The surface that the binder covers is largely helical, running from a short loop across neighbouring helices and presenting a mixture of threonines, charged side chains and small hydrophobic groups. It belongs to an XRE family transcriptional regulator from Corynebacterium, and the binder is an antibody Fv. All structures and binding outcomes described here are computed predictions, not measurements.

Target sequence: MKNARECNSGRFLLSLNEIDLVKRRHKISTITELEGITGITRKTWREALATREPKPAVLQALAGLGARPNRVLVADDLQQAVA

Starting design: VH: EVQLQQSGAELVRAGSSVKMSCKASGYTFIYRDMNWVKQRPGQGLEWIGYIVPYKDKTKYNEKFKGKTTLTVDKSSSTAYMQLRSLTSEDSAVYFCAREIDTTPYELFDYWGQGTTLTVSS VL: DIQMTQTTSSLSASLGDRVTISCRASQDISRYLNWYQQKPDGTVKLLIYYASRLQSGVPSRFSGSGSGTDYSLTISNLEQEDIATYFCQQTKGDLYTFGGGTKLEIK

Modelled complex:
């Protein structure tokens, strides 16, 4: 039986591409700038960028910077390991 | 080109203070942390602390907190480290090192050439 | 505080050799581990970050590996310019700590 038990894990990750677009639009290059502009700490930004976990505060900050709601998340395709 | 140019060697007496500099060029100074690192002869590297020029915020290794003051002059893109109450244990080479700050990983991507401090009795 | 140990303080090898330098953390550092090179003239540069990622401009004969508490730097096809002292650094904790260094000499 080779049915792909393929259900995606149902997990969404932050889009690093959309975050980069938002940073370029606002001329932000460093994480320290992100803290200064958004009020979200550098630690929180580093965790979000390293893990891509879409924490509510980070999503809200990205929305305030003009991130597109249909582009700010992507499906986690790492778990596409169906048989 | 990113450069960190440190001030020249210092020979000072025990009990006095010294202030050394690290002039940055080739990048936007206020948005990257400046770290300081100590290296005693024949010994490894020891992190002293950092300063965030954008908001004049410092973080110190507790070992150095009463010994060291980190400051910046934003207009000249220069970081300073002052060491007080000098003893022979303070004789070392001191480096400034820039935090990369464009990735979630903390790392020092550019280093100054080092300033040699010799404390005489 | 997280302590970093480089057990080998000095290492001799021949040109063209493959050399491995070890670094051990006193607790899990989750790959938050950098490698720096200090040349004999005292200049320092970053080689490897996040245990295995090669910094821009660093030759591909340098590589890093490890996880948890055990990490290593490997230099393949050793060249004369690789005479240096190599330091690991952890950034998992609030206190950034360095290993004691491994001095590499060409025999």
């Amino acid at each position: 039986m080779k049915n792909a038990r393929e259900c995606n894990s149902g997990r969404f990750l932050l889009s690093l591409n959309e975050i980069d677009l938002v940073k370029r639009r606002h001329k932000i290059s460093t994480i320290t700038e992100l803290e200064g502009i958004t009020g979200i700490t550098r630690k929180t930004w580093r965790e979000a960028l390293a893990t891509r976990e879409p924490k509510p505060a980070v999503l809200q900050a990205l929305a305030g910077l003009g991130a597109r709601p249909n582009r700010v998340l992507v499906a986690d395709d790492l778990q596409q390991a169906v048989a | 080109e990113v450069q960190l140019q440190q001030s020249g060697a210092e020979l000072v007496r025990a009990g006095s203070s010294v202030k050394m500099s690290c002039k940055a060029s080739g990048y936007t100074f206020i948005y990257r942390d400046m770290n300081w690192v100590k290296q005693r002869p024949g010994q490894g590297l020891e992190w002293i602390g950092y300063i965030v020029p954008y908001k004049d915020k410092t973080k110190y290794n507790e070992k150095f907190k009463g010994k060291t003051t980190l400051t910046v002059d934003k207009s000249s893109s220069t970081a300073y480290m002052q060491l007080r109450s000098l003893t022979s244990e303070d004789s070392a080479v001191y480096f400034c090192a820039r935090e990369i700050d464009t990735t979630p990983y903390e790392l020092f991507d550019y280093w100054g050439q080092g300033t040699t401090l010799t404390v005489s009795s | 505080d997280i302590q970093m140990t480089q057990t080998t303080s000095s290492l001799s090898a021949s040109l063209g050799d493959r050399v491995t330098i070890s670094c051990r953390a006193s607790q899990d550092i989750s790959r938050y581990l950098n490698w720096y090179q200090q040349k004999p003239d005292g200049t320092v540069k970053l080689l490897i970050y996040y245990a295995s990622r090669l910094q821009s401009g660093v030759p591909s004969r340098f590589s890093g590996s490890g996880s948890g508490t055990d990490y290593s730097l490997t230099i393949s096809n050793l060249e004369q310019e690789d005479i240096a002292t190599y330091f690991c650094q952890q950034t998992k904790g609030d206190l950034y700590t360095f290993g004691g260094g491994t001095k590499l000499e060409i025999k």

Residues are numbered sequentially along each chain, without an antibody numbering scheme. Each step makes one mutation in the best design so far, which at first is the starting design.

## Step 1: Glu106→Gln

In simulations of the complex, the heavy-chain Glu106→Gln variant is predicted to bind far less favorably than the starting design. Glu106, in CDR-H3, lies against target Arg46 and forms a salt bridge with it, whereas the glutamine variant cannot be placed reliably on the target. Glutamine keeps the length of the side chain but removes its charge, suggesting that Arg46 needs an anionic partner here.

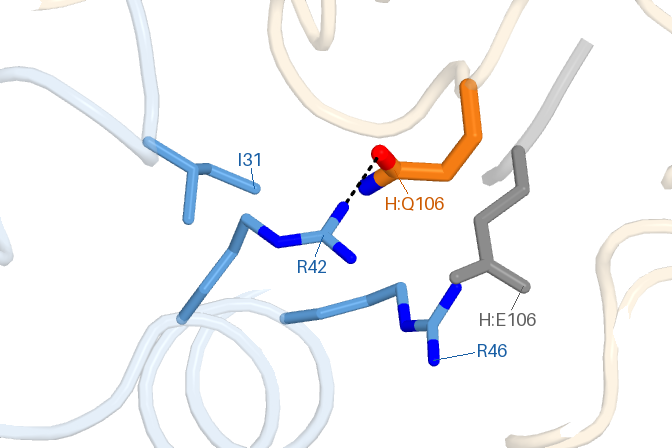
Heavy-chain Glu106→Gln near target Ile31, Arg42 and Arg46, with the old side chain in gray, the new one in orange and target residues in blue. These views use one predicted model apiece and draw its polar contacts as dashes; only those that persist from model to model count as bonds in the text.

## Step 2: Pro104→Gln

With heavy-chain Pro104→Gln, the predicted strength of binding shrinks sharply. The CDR-H3 proline rests against target Arg46, Leu49 and Ala50, and its replacement leaves no dependable model of the complex. A compact, nonpolar ring probably suits this patch better than a flexible amide, and it may also hold the loop in shape.

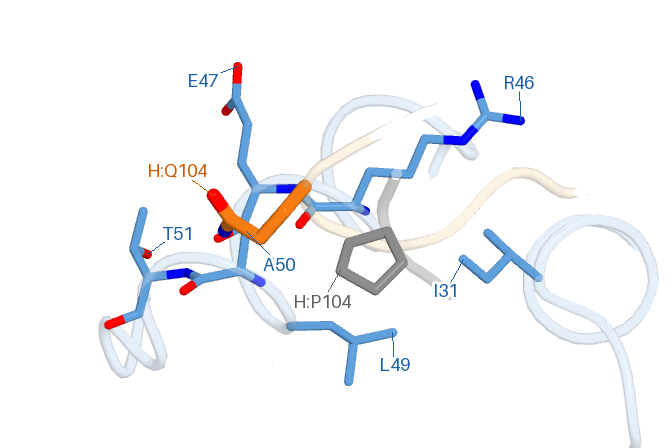
Heavy-chain Pro104→Gln, laid onto the earlier design's pose, near target Arg46, Leu49 and Ala50.

## Step 3: Tyr31→His

The binder bearing heavy-chain Tyr31→His is predicted to perform far below the starting design. In CDR-H1, Tyr31 leans on target Glu33 and makes a hydrogen bond through its backbone to target Thr30. With histidine, the binding arrangement becomes uncertain. The smaller, more polar ring may fail to cover the surface that tyrosine does.

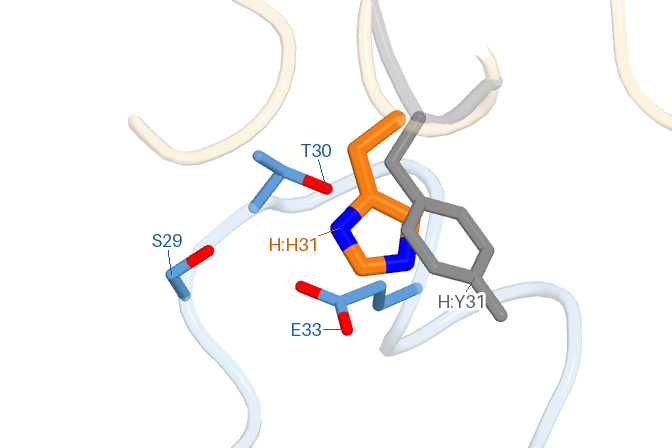
Heavy-chain Tyr31→His, laid onto the earlier design's pose, near target Ser29, Thr30 and Glu33.

## Step 4: Arg32→His

After heavy-chain Arg32→His, modelled binding is essentially unchanged. The CDR-H1 arginine sits against target Thr30, which histidine only grazes. Heavy-chain Asp101 gains a hydrogen bond to the backbone of target Ile31, while the backbone bond from heavy-chain Tyr31 to Thr30 disappears. These shifts may offset each other, and the mutation is not kept.

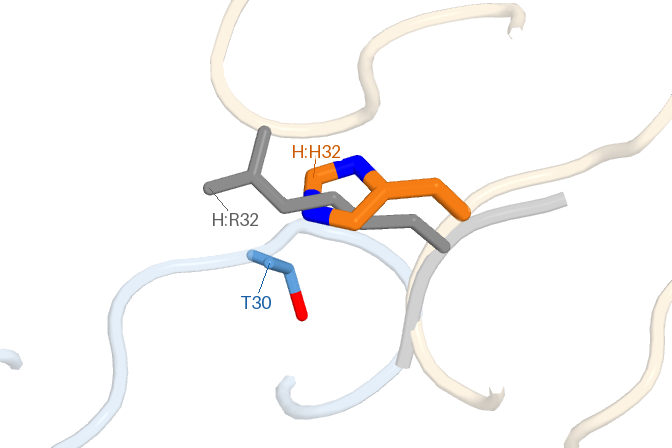
Heavy-chain Arg32→His beside target Thr30.

## Step 5: Tyr31→Leu

Predicted binding goes down steeply with heavy-chain Tyr31→Leu. The tyrosine's contacts with target Thr30 and Glu33 give way to a complex with no well-defined arrangement. Since neither leucine nor histidine can stand in for it, the position seems to need more than hydrophobicity or a ring alone, perhaps the size and hydroxyl of tyrosine.

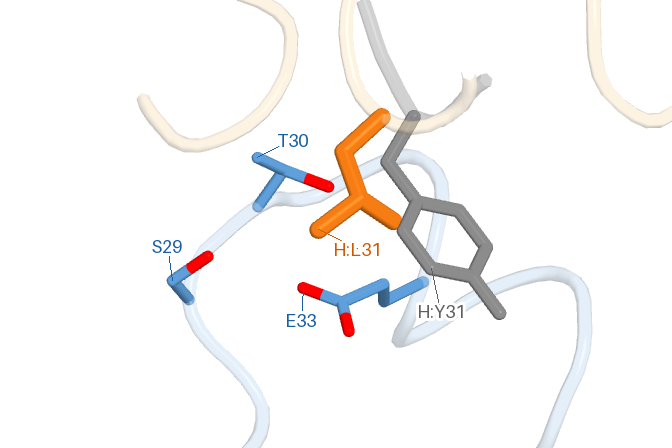
Heavy-chain Tyr31→Leu, laid onto the earlier design's pose, near target Ser29, Thr30 and Glu33.

## Step 6: Asp101→Ile

Heavy-chain Asp101→Ile is computed to be a strongly affinity-reducing mutation. Asp101, in CDR-H3, nestles against target Thr30, Ile31 and Thr32. It pairs backbone to backbone with Ile31, hydrogen-bonds to the backbone and side chain of Thr32, and forms a salt bridge with target Arg46. The isoleucine variant has no reliable placement, plausibly because a hydrocarbon side chain offers these polar groups nothing to bond with.

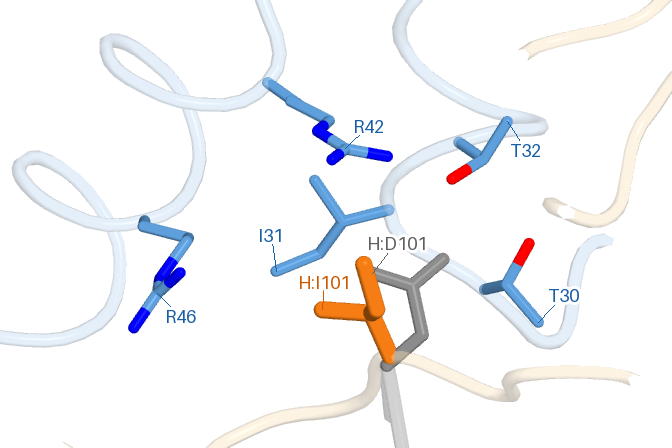
Heavy-chain Asp101→Ile among target Thr30, Ile31, Thr32, Arg42 and Arg46.

## Step 7: Glu106→Asp

In the modelled complex, the heavy-chain Glu106→Asp variant binds less favorably than the starting design, though the loss is smaller than with glutamine. Aspartate retains the charge that pairs with target Arg46 but is a methylene shorter, and its complex is also poorly defined. Together the two variants suggest that both charge and reach matter.

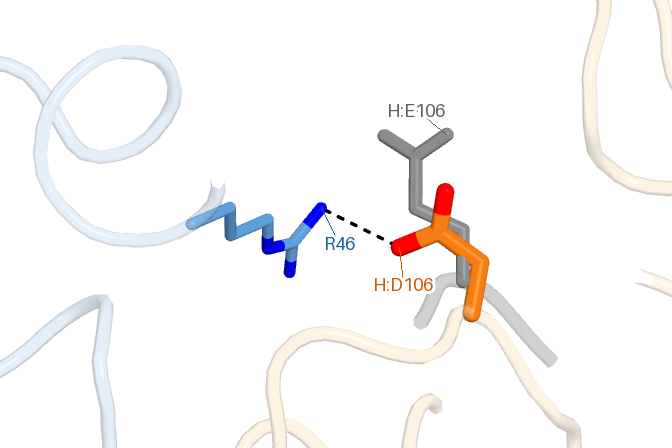
Heavy-chain Glu106→Asp beside target Arg46.

## Step 8: Tyr50→Arg

For the heavy-chain Tyr50→Arg variant, computed binding strength falls a long way. Tyr50, in CDR-H2, only brushes target Arg42, yet with arginine no trustworthy complex emerges. A positive charge next to Arg42 would be repelled, and losing the aromatic ring might also disturb the antibody's own packing.

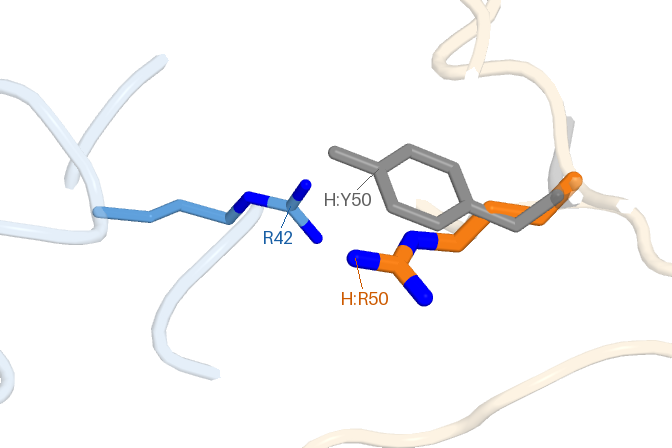
Heavy-chain Tyr50→Arg beside target Arg42.

## Step 9: Asp101→Thr

The binder carrying heavy-chain Asp101→Thr is expected to underperform the starting design by a wide margin. Aspartate's network with target Ile31, Thr32 and Arg46 is replaced by an uncertain placement. Threonine is small and can form hydrogen bonds, but it is neutral and branched, so polarity alone appears insufficient.

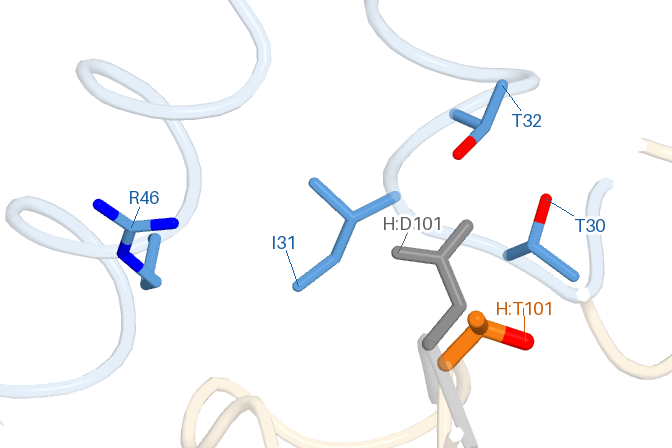
Heavy-chain Asp101→Thr among target Thr30, Ile31, Thr32 and Arg46.

## Step 10: Asp101→Trp

Following heavy-chain Asp101→Trp, predicted binding is greatly reduced. Where aspartate fits closely against target Thr30, Ile31 and Thr32, the bulky indole yields no credible bound arrangement. Isoleucine, threonine and tryptophan differ widely in size and polarity, so their shared lack of a carboxylate is the simplest explanation. The starting design remains the best design so far.

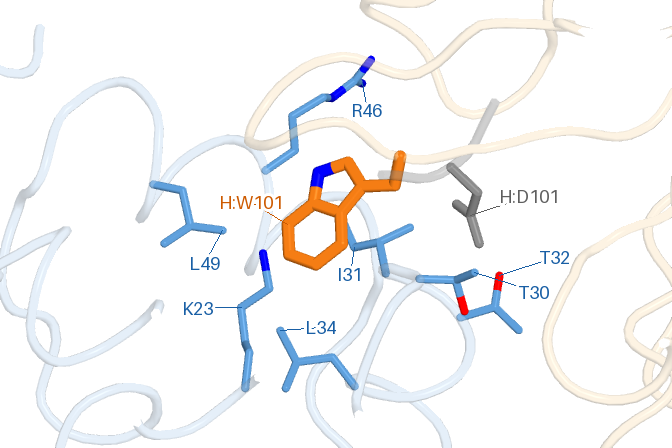
Heavy-chain Asp101→Trp among target residues including Thr30, Ile31, Thr32 and Arg46.

## Step 11: Ile100→Asp

With heavy-chain Ile100→Asp, predicted binding goes up. Neither residue makes lasting contact with the target from this CDR-H3 position. Neighbouring Asp101 gains a hydrogen bond to the backbone of target Ile31, and heavy-chain Tyr31 loses its backbone bond to target Thr30. The same exchange brought no benefit in step 4, so the contacts do not explain the gain. Added negative charge may suit an arginine-bearing surface, or the loop may settle differently. The mutation is carried forward.

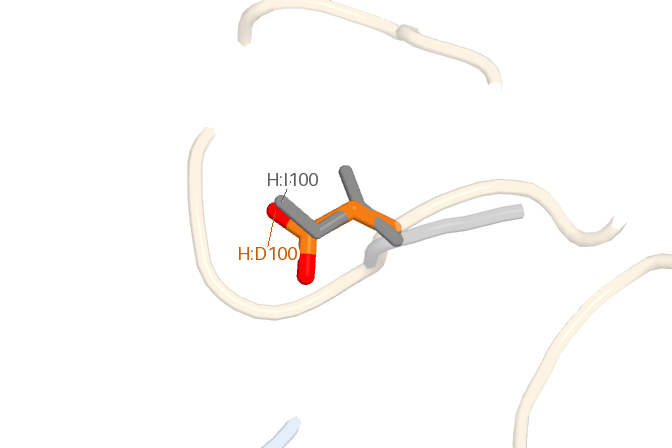
Heavy-chain Ile100→Asp, with no target residue close enough to be drawn.

## Step 12: Arg32→Asn

On the Asp100 background, heavy-chain Arg32→Asn is predicted to lower affinity. Arginine now makes only glancing contact with target Thr30, and asparagine makes no persistent target contact. So marginal a contact is an incomplete explanation, although the short amide may also give CDR-H1 less support. The mutation is discarded.

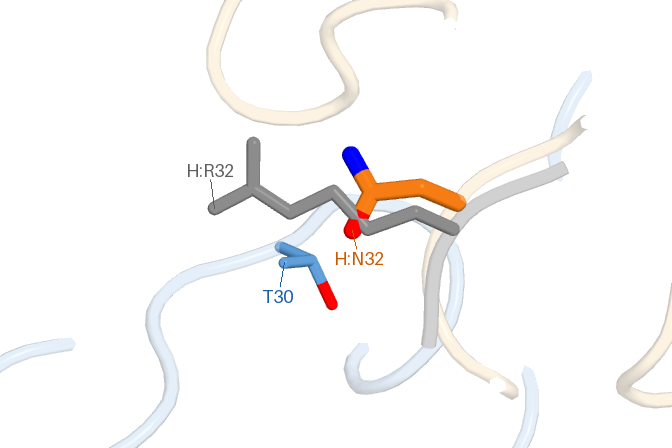
Heavy-chain Arg32→Asn near target Thr30.

## Step 13: Arg32→His

The heavy-chain Arg32→His variant is predicted to bind more favorably than the best design so far. Histidine grazes target Thr30 just as arginine does, so the contacts leave the gain unexplained. Removing the charge is unlikely to be the whole reason, since asparagine does that too. The same mutation was neutral in step 4, which suggests that its benefit depends on heavy-chain Asp100. Both are now retained.

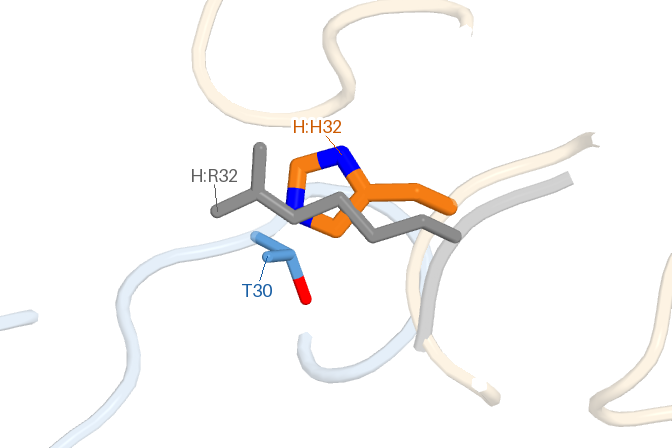
Heavy-chain Arg32→His in the Asp100 design, beside target Thr30.

## Step 14: Val52→Leu

For heavy-chain Val52→Leu, the modelled strength of binding grows. In CDR-H2, valine lies against target Arg42, whereas the longer leucine meets target Thr32. Heavy-chain Asp33, which pairs with Arg42 in the starting design, gains a salt bridge with target Arg46. Meanwhile, heavy-chain Lys55 loses its salt bridge with target Glu35, and heavy-chain Lys57 comes close to the like-charged Arg42. The new packing and ion pair apparently outweigh these costs, and leucine is carried forward.

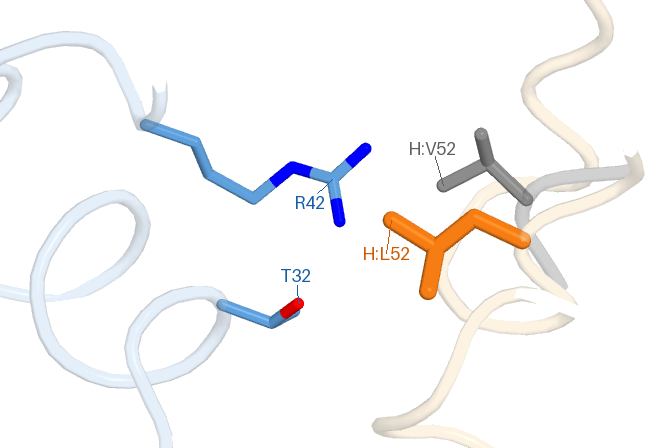
Heavy-chain Val52→Leu near target Thr32 and Arg42.

## Step 15: Phe108→Trp

The binder bearing heavy-chain Phe108→Trp is predicted to perform like the best design so far. Neither aromatic residue engages the target consistently from this position late in CDR-H3. The larger ring seems to be accommodated without adding to the interface, and phenylalanine stays.

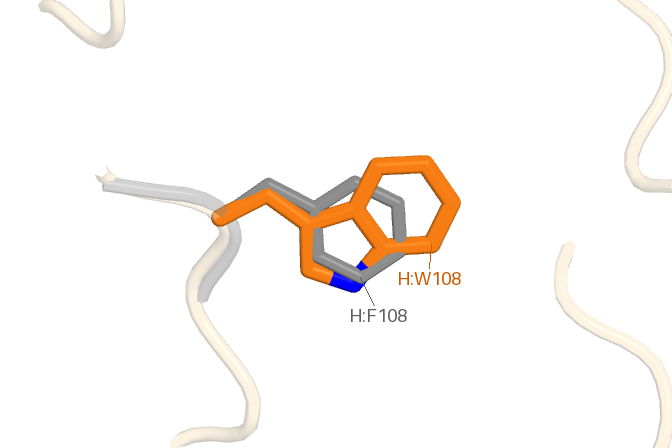
Heavy-chain Phe108→Trp, with no target residue close enough to be drawn.

## Step 16: Tyr50→Phe

After heavy-chain Tyr50→Phe, computed binding is about the same. Both rings make only light contact with target Arg42, so the hydroxyl appears dispensable. Set beside step 8, this suggests that an uncharged aromatic residue suits the position. Tyrosine is retained.

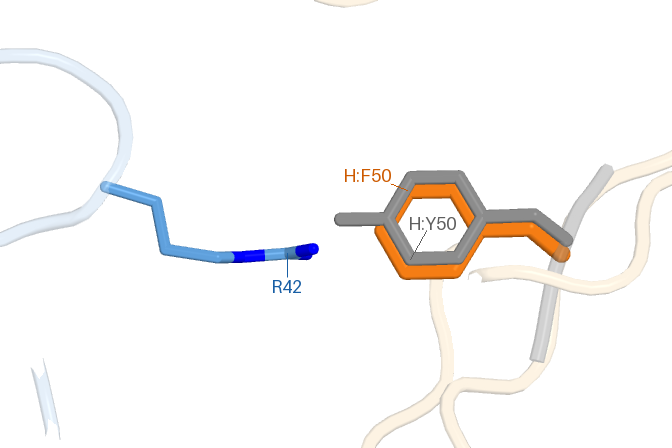
Heavy-chain Tyr50→Phe beside target Arg42.

## The final design

The best design overall carries heavy-chain Arg32→His + Val52→Leu + Ile100→Asp. It is predicted to bind far better than the starting design, and its interface is modelled with confidence.

Final design: VH: EVQLQQSGAELVRAGSSVKMSCKASGYTFIYHDMNWVKQRPGQGLEWIGYILPYKDKTKYNEKFKGKTTLTVDKSSSTAYMQLRSLTSEDSAVYFCAREDDTTPYELFDYWGQGTTLTVSS VL: DIQMTQTTSSLSASLGDRVTISCRASQDISRYLNWYQQKPDGTVKLLIYYASRLQSGVPSRFSGSGSGTDYSLTISNLEQEDIATYFCQQTKGDLYTFGGGTKLEIK

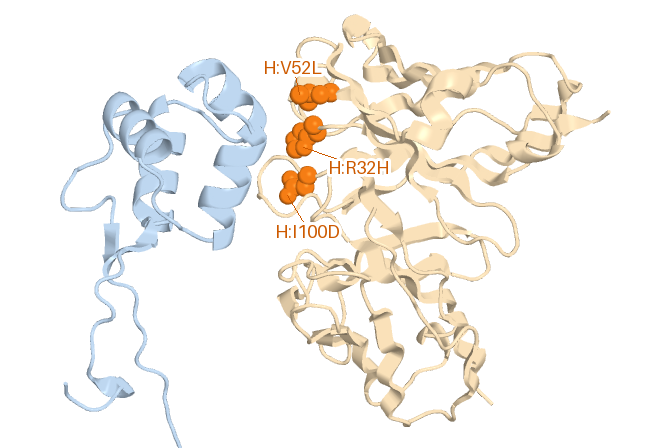
The whole final complex, with the target in pale blue, the binder in pale orange and the side chains that differ from the start as orange spheres.

## What the target asks of a binder

The predictions favor carboxylates gathered around target Arg42 and Arg46. In the final design, heavy-chain Asp33 and Asp101 pair with both arginines, while heavy-chain Glu99 and Glu106 pair with Arg46. Among those tested, position 101 calls for aspartate, which also hydrogen-bonds to target Ile31 and Thr32, and position 106 for the charge and length of glutamate.

Around this charged centre, the models favor close packing. Heavy-chain Tyr31 covers target Thr30, Thr32 and Glu33, and heavy-chain Leu52 and Tyr54 meet Thr32. Heavy-chain Pro104 lies against target Arg46, Leu49 and Ala50, with heavy-chain Tyr105 and light-chain Tyr32 also contacting Ala50. Heavy-chain Asp100, and His32 in its company, improve predicted binding with little or no direct contact.

The predictions argue against neutralizing heavy-chain Asp101 or Glu106, shortening Glu106, replacing Tyr31 with histidine or leucine, or putting glutamine at position 104 or asparagine at 32. Heavy-chain position 50 accepts either tyrosine or phenylalanine, but arginine there, next to target Arg42, is best avoided.